The target is the crossover junction endodeoxyribonuclease RusA from Thermincola ferriacetica.

Target sequence: MLEKITLIIPGRPVPMVRMTRRGKYVKPRAQQYLDYLNAIAGYCYTVRPRPLLWDNISVDAAVYLPEGRRGDLDNYLKAFLDGLQRGGVFTDDKIVTEARVKIIPCPRGREKAEITIRKIG

Starting minibinder sequence: SFEPGERGMLVRLAPDGTLRIAMSVEIRPRDVERLARDQLGYLAAGSKRRTFPVIVTTPTERFEFVVRM

Modelled complex:
């Protein structure tokens, strides 16, 4: 029985950007964020089944970034949850009951996100 | 439950409807309710509950309140 799924999303992780209704269509950072969500959704293609048939899951995100300026933890987590939902991994139901994000230092050029989805129970 | 130097956040919605958020970094008090509402938007999206007790723990502070959705 499949109990765990891991996605590897290459490239520098992009945190969620707080947007006004107008700003999301014209701001460069908003477009960067939306492009990242679409990339995550593309990688979700490898998840089987989709949506997951599990009724309770945890999502664990490891964010690999070089030392220096970066976004806030909650905005990275939002990006990953949004991307997974956009990719059809889970429905709008309340199956995500636990979520974790950690920032892990890495050398420049090694940026990535690792997203692990686990069945609870 | 974070290692020294670790930058992380753990969010859990308990079966009784309590939202628990543990952070290894500080958060401004004015942002705490927004943080909780954002997490409820993902973890309680299909819930019929309208009120959620919330506990947010940082390295130096503990916030306890109720969010009405």
């Amino acid at each position: 029985m499949l109990e765990k799924i891991t996605l590897i999303i290459p490239g520098r992780p992009v945190p969620m950007v707080r947007m006004t209704r107008r700003g999301k269509y014209v701001k460069p950072r908003a477009q960067q964020y939306l492009d990242y969500l679409n990339a995550i959704a593309g990688y979700c293609y490898t998840v089987r089944p989709r949506p997951l048939l599990w009724d309770n899951i945890s999502v664990d995100a490891a964010v690999y970034l070089p030392e220096g300026r970066r976004g806030d933890l909650d905005n990275y987590l939002k990006a990953f949850l949004d991307g997974l939902q956009r990719g059809g991994v889970f429905t709008d139901d309340k199956i995500v009951t636990e979520a974790r994000v950690k920032i892990i230092p890495c050398p420049r050029g090694r940026e990535k996100a690792e997203i692990t989805i686990r069945k609870i129970g | 439950s974070f290692e020294p130097g670790e930058r992380g956040m753990l969010v859990r919605l308990a079966p009784d409807g309590t939202l628990r958020i543990a952070m290894s970094v500080e958060i401004r008090p004015r942002d705490v309710e927004r943080l909780a509402r954002d997490q409820l938007g993902y973890l309680a999206a299909g819930s019929k509950r309208r009120t959620f007790p919330v506990i947010v723990t940082t390295p130096t502070e503990r916030f306890e309140f109720v969010v009405r959705m």

All structures and effects on binding described here are computed estimates, and none has been tested by experiment.

Does lysine in place of the binder's Leu43 make a stronger binder? No, it is predicted to be weaker than the starting design. Leu43, in the first helix, rests against the target's Val96 and Thr97. Lysine instead hydrogen bonds to the backbone of Val96, and elsewhere the binder's Val25 loses touch with target Leu73. A hydrogen bond probably cannot repay the lost nonpolar contact.

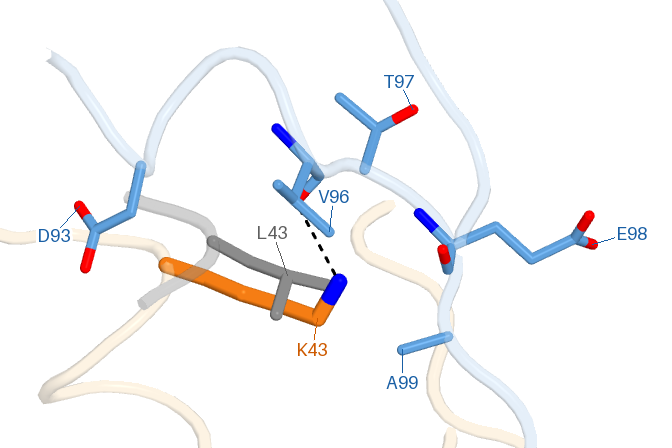
Lysine in place of Leu43, with the old side chain gray, the new one orange, and target Asp93, Val96, Thr97, Glu98 and Ala99 blue. Here and below, any dashes link polar atoms that lie close in one sampled model; only those that persist from model to model count as bonds in the text.

Take phenylalanine in place of Arg34 and tryptophan in place of Tyr42: gain, loss, or wash? A predicted loss. In the binder's first helix, Arg34 forms a salt bridge with target Asp74, while Tyr42 lies against target Leu81 and Asp82 and hydrogen bonds to the latter. Phenylalanine finds no lasting partner, and tryptophan leans on target Lys78 instead. Both links to acidic residues disappear, and either could matter.

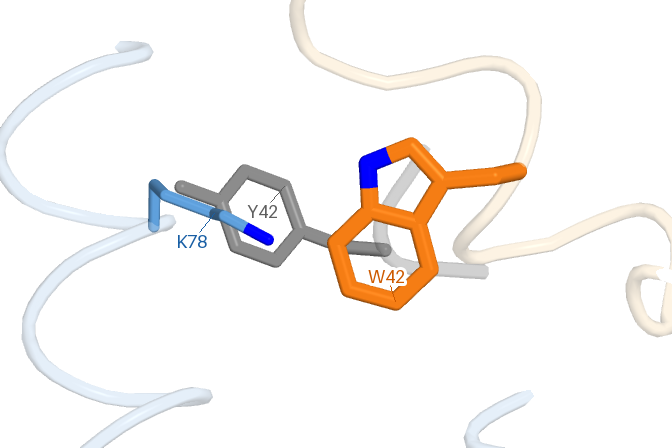
Tryptophan in place of Tyr42 beside target Lys78, with the old binder laid onto the new pose.

Would passing over proline in place of Ala45 mean missing a better binder? No, predicted binding declines sharply. Ala45, in a binder loop, only grazes the target's Asp92 and Lys94, yet with proline the binder cannot be placed reliably. Such faint contacts do not explain the result, though proline's rigid backbone may distort the loop.

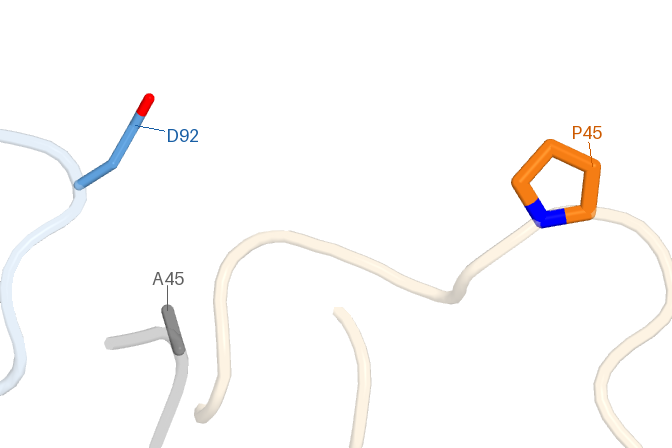
Proline in place of Ala45, laid onto the earlier pose near target Asp92.

With aspartate in place of Glu33, how well does the design bind? Far less well than before, by prediction. Glu33 sits in the binder's first helix without any persistent target contact, and the variant has no dependable binding arrangement. The contacts offer no explanation, but aspartate is generally less comfortable in helices than glutamate.

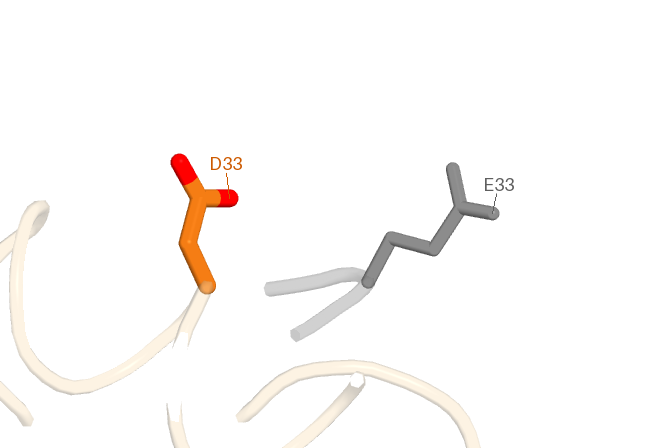
Aspartate in place of Glu33, laid onto the earlier pose, with no target residue close enough to draw.

Is the design with phenylalanine in place of Val11 and tryptophan in place of Arg34 a stronger binder? No, it is modelled as much weaker. Val11, in the binder's first strand, makes a backbone hydrogen bond with Ala99 in a target strand, and Arg34 pairs with target Asp74. With both replaced, the binder's position becomes uncertain. Either large ring might be hard to accommodate.

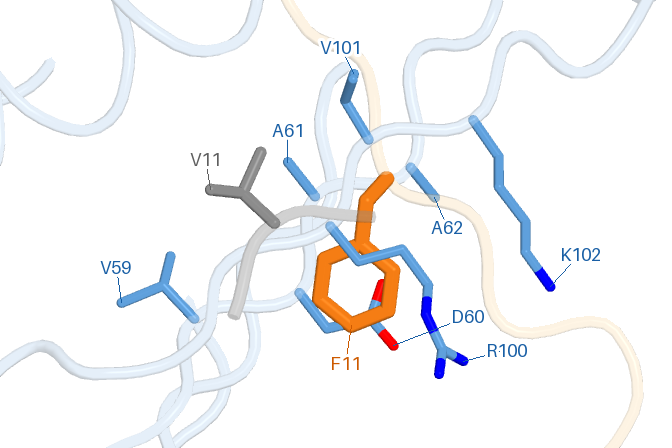
Phenylalanine in place of Val11, laid onto the earlier pose with target Val59 through Ala62 and Arg100 through Lys102.

Now asparagine in place of Val11 and alanine in place of Arg12: gain, loss, or wash? A computed loss. Asparagine keeps the backbone bond to target Ala99, but alanine gives up Arg12's salt bridge with target Glu98. The binder's Leu10 and Leu43 also lose contact with target Glu98 and Val96, respectively. A new salt bridge from binder Glu6 to target Arg100 apparently does not compensate.

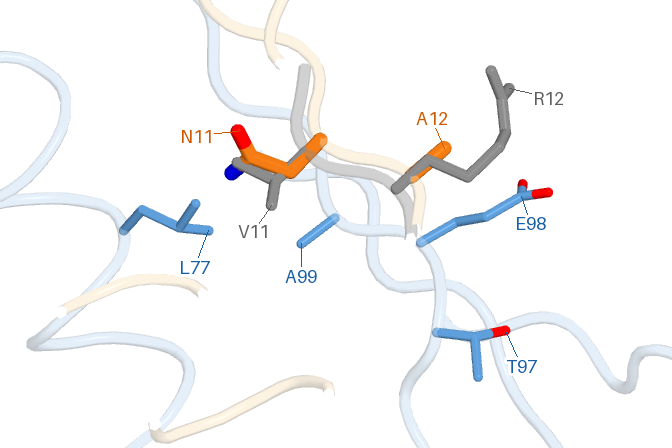
Asparagine in place of Val11 and alanine in place of Arg12, near target Leu77, Thr97, Glu98 and Ala99.

If we set aside tyrosine in place of Val11 with glutamine in place of Arg12, do we miss a better binder? No, binding is expected to fall steeply. The original pair holds the target's Ala99 backbone and Glu98 side chain, whereas this design yields no trustworthy complex. Valine may suit the paired strands better than a ring does, but the lost charge next door clouds that inference.

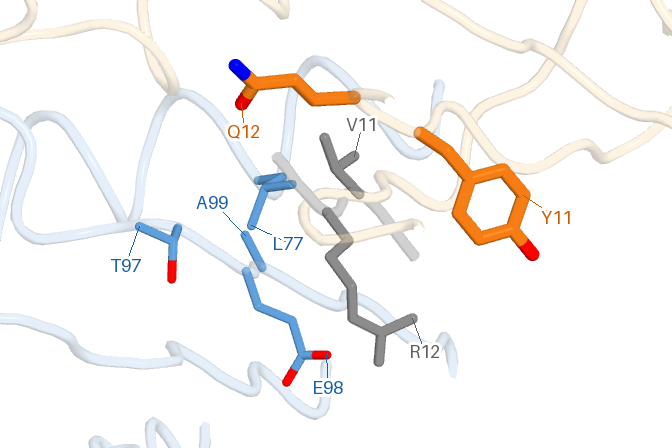
Tyrosine in place of Val11 and glutamine in place of Arg12, laid onto the earlier pose near target Leu77, Thr97, Glu98 and Ala99.

How does binding fare with lysine in place of Glu6 and alanine in place of Val11? Much worse, the prediction says. Glu6, in a binder loop, forms a salt bridge with target Lys102, so lysine could turn attraction into repulsion. Alanine meanwhile trims the side chain opposite target Ala99. No reliable placement emerges, and the two effects cannot be separated.

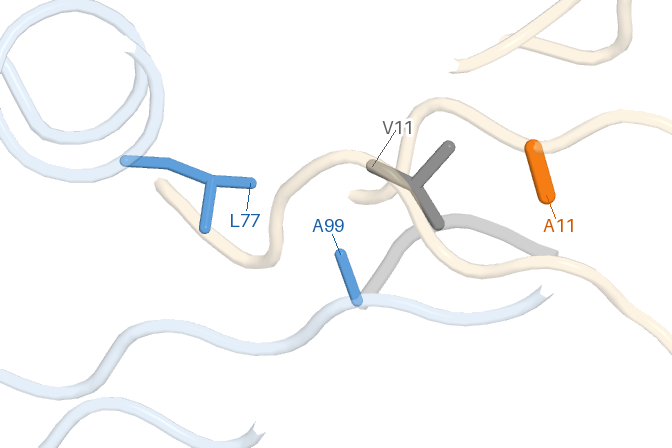
Alanine in place of Val11, laid onto the earlier pose near target Leu77 and Ala99.

Do leucine in place of Met9 and glutamate in place of Val25 make a stronger binder? Yes, it is predicted to be stronger, and it becomes the current lead. In the first strand, leucine keeps methionine's contacts with target Leu73, Asp74 and Val101, including the backbone bond to Val101, but lets go of Leu77. In a loop, glutamate preserves valine's contact with target Leu73 and adds a salt bridge to Arg70. The binder's Arg7 also settles against target Ile103. Better fit and the new charge pair are both plausible reasons, and both changes carry forward.

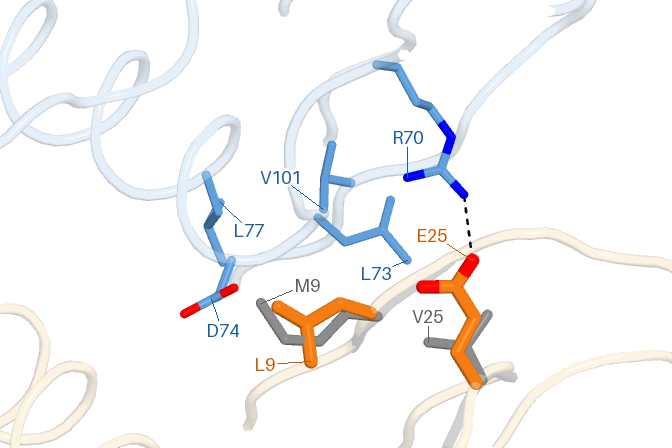
Leucine in place of Met9 and glutamate in place of Val25, with target Arg70, Leu73, Asp74, Leu77 and Val101.

Is leucine in place of Glu25, together with tryptophan in place of Tyr42, a gain, a loss, or a wash? A large predicted loss against the current lead. Leucine touches target Arg70 but cannot form the salt bridge, and the Leu73 contact goes. Tryptophan spreads across target Leu77, Lys78, Leu81 and Ala99, yet lacks tyrosine's hydrogen bond to Asp82. Broader nonpolar contact seems a poor substitute for matched polar groups here.

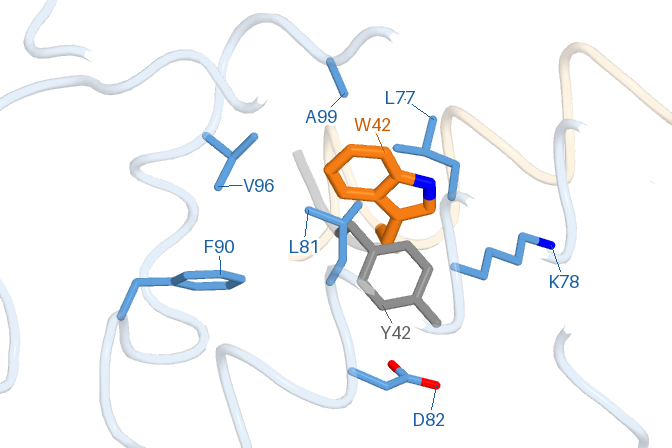
Tryptophan in place of Tyr42 among target Leu77, Lys78, Leu81, Asp82, Phe90, Val96 and Ala99.

Would leaving out lysine in place of Leu35 cost us a better binder? No, modelled binding declines. Leu35, in the binder's first helix, sits against target Asp74. Lysine keeps that contact and adds a salt bridge, while binder Gly46 gains a backbone hydrogen bond with target Asp92. These gains do not explain the decline; perhaps pulling lysine's charge out of water costs more than the bridge returns.

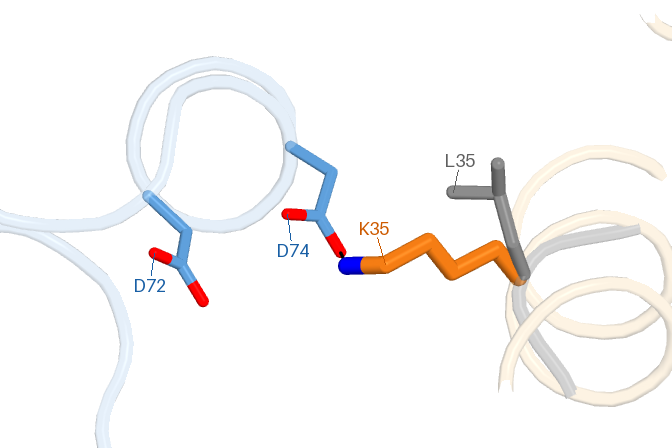
Lysine in place of Leu35 near target Asp72 and Asp74.

After putting leucine in place of Ala45, how well does the design bind? Better than before, by prediction, so this change joins the current lead. Alanine only brushes target Asp92, whereas leucine reaches from the binder's loop to lie against both Thr91 and Asp92. The longer side chain probably covers unused surface without restricting the backbone as proline would.

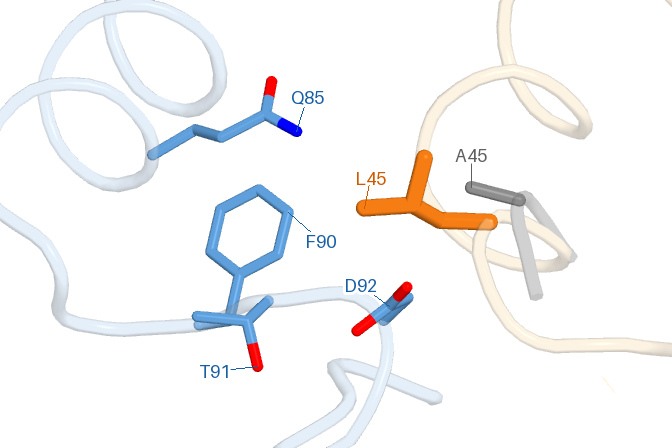
Leucine in place of Ala45 near target Gln85, Phe90, Thr91 and Asp92.

Does tyrosine in place of Arg34 strengthen binding? No, it is predicted to weaken it greatly. Arginine pairs with target Asp74, despite the nearby positive charges of target Arg18 and Lys78. With tyrosine, no convincing complex forms. This change stands alone, which suggests that rings at position 34 may also have burdened the earlier paired changes.

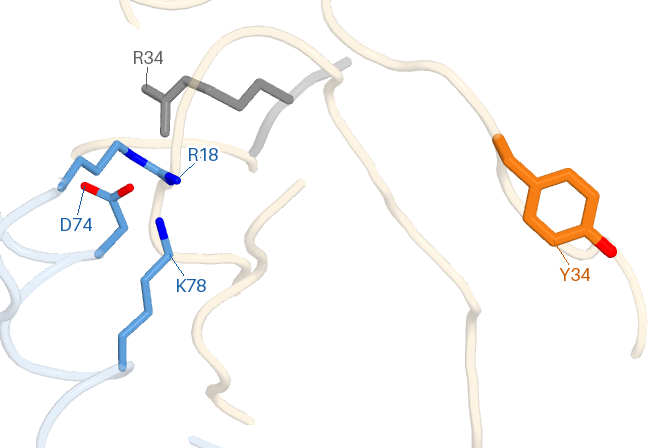
Tyrosine in place of Arg34, laid onto the earlier pose near target Arg18, Asp74 and Lys78.

A quick check on tryptophan in place of Leu10: gain, loss, or wash? A predicted wash, so leucine stays. From the binder's first strand, both side chains lie across target Glu98 and Arg100. Tryptophan adds a hydrogen bond to Glu98, and binder Arg12 also comes to rest on that residue, but these extra contacts seem to bring little net benefit.

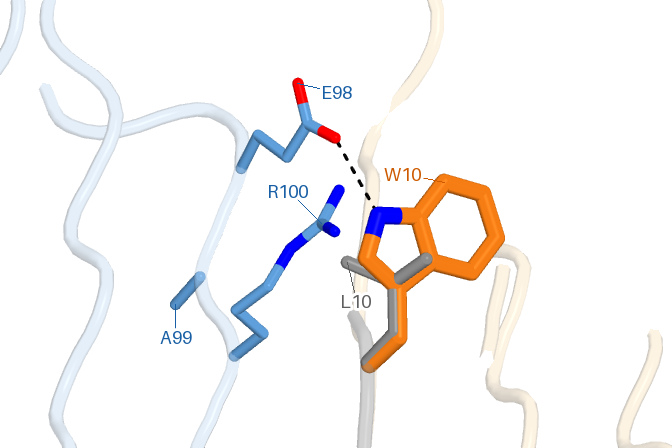
Tryptophan in place of Leu10 beside target Glu98, Ala99 and Arg100.

Do we overlook a better binder by skipping leucine in place of Arg12 with glutamine in place of Arg34? No, computed binding declines. In the current lead, Arg12 only skims target Thr97 and Glu98. Leucine makes firmer contact with Glu98 as binder Leu10 loses it, and binder Leu9 reaches target Leu77. Glutamine gives up the bridge to target Asp74 and finds nothing steady instead. Losing positive charge at position 34 is a plausible cause, though it is not isolated.

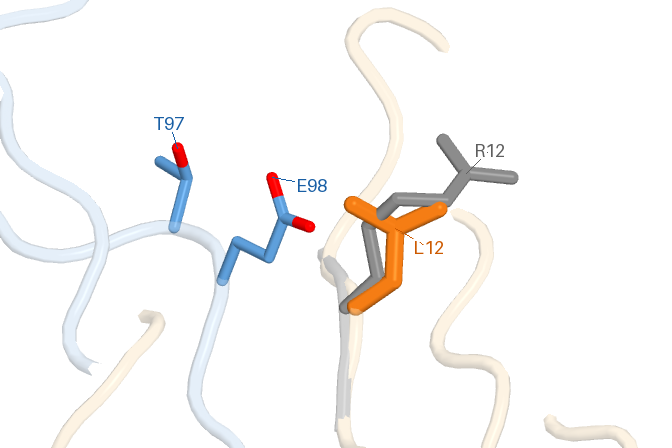
Leucine in place of Arg12 beside target Thr97 and Glu98.

How well does the design bind with histidine in place of Arg12? About as well as before, in the prediction, and the current lead stands. Both residues make only glancing contact with target Thr97 and Glu98, so arginine seems dispensable here. Binder Glu6 also loses its salt bridge with target Lys102, without an evident penalty.

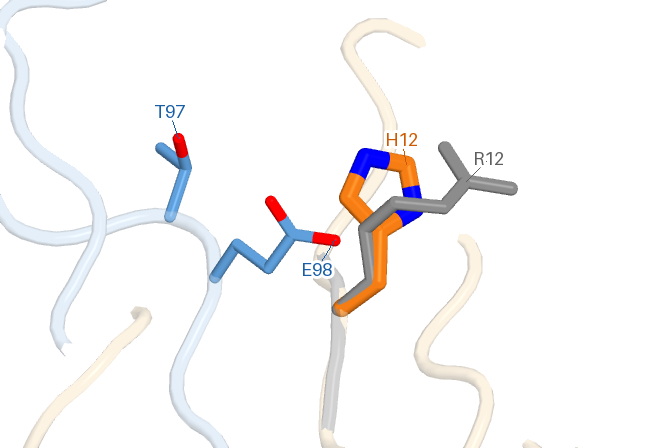
Histidine in place of Arg12 beside target Thr97 and Glu98.

Is binding stronger with tyrosine in place of Ser1 and methionine in place of Tyr42? No, it is expected to be far weaker. Position 1 has no lasting target contact either way. Methionine retains Tyr42's contacts with target Lys78 and Leu81 but loses Asp82, hydrogen bond included. Binder Leu43 shifts from target Thr97 to Val96, and binder Leu45 loses target Thr91. Position 42 is the likelier cause, though an effect from the chain's end remains possible.

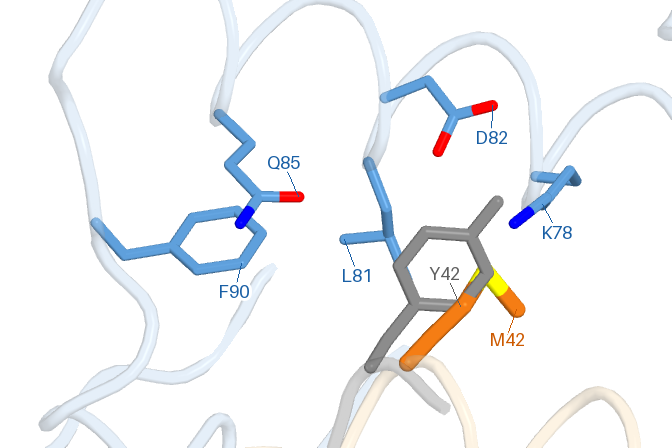
Methionine in place of Tyr42 among target Lys78, Leu81, Asp82, Gln85 and Phe90.

What of glutamine in place of Glu25 with lysine in place of Arg34: gain, loss, or wash? A modelled wash, and neither change is kept. Glutamine loses the salt bridge to target Arg70 and scarcely reaches Leu73. Lysine loses the bridge to target Asp74 and stays near Lys78, but no longer approaches Arg18. Reduced repulsion may offset the losses, or these bridges may matter less than they appear to.

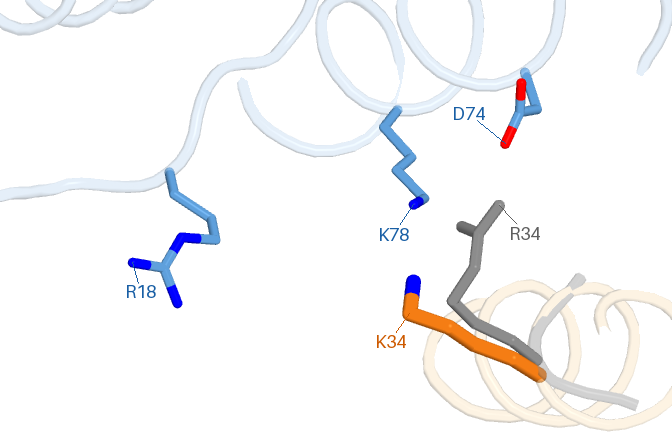
Lysine in place of Arg34 near target Arg18, Asp74 and Lys78.

The best design overall carries leucine in place of Met9, glutamate in place of Val25 and leucine in place of Ala45. It is predicted to bind far better than the start, with a confidently modelled interface.

Final sequence: SFEPGERGLLVRLAPDGTLRIAMSEEIRPRDVERLARDQLGYLALGSKRRTFPVIVTTPTERFEFVVRM

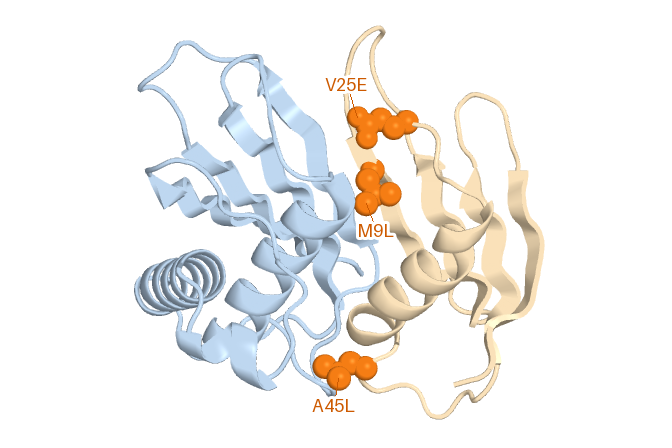
The whole final complex, with the target pale blue, the binder pale orange, and side chains that differ from the start as orange spheres.

So what does this target want from a binder? The predictions favor backbone pairing along its strand, with binder Arg7, Leu9, Val11 and Leu13 bonded to target Ile103, Val101, Ala99 and Thr97. They favor leucine at 9 together with glutamate at 25, near target Leu73 and Arg70, and leucine at 45 against target Thr91 and Asp92. In the binder's helix, they favor leucines at 35 and 43, a long positive side chain at 34, and tyrosine at 42, which combines nonpolar contact with a hydrogen bond to target Asp82. The case for Val11 and Tyr42 rests on paired changes, though every design replacing either fares worse.

Positions 10 and 12 appear more forgiving, accepting tryptophan and histidine, respectively. The predictions argue against rings at 34, lysine at 35 or 43, proline at 45 and aspartate at 33, even where the change adds a bond or lies away from the target.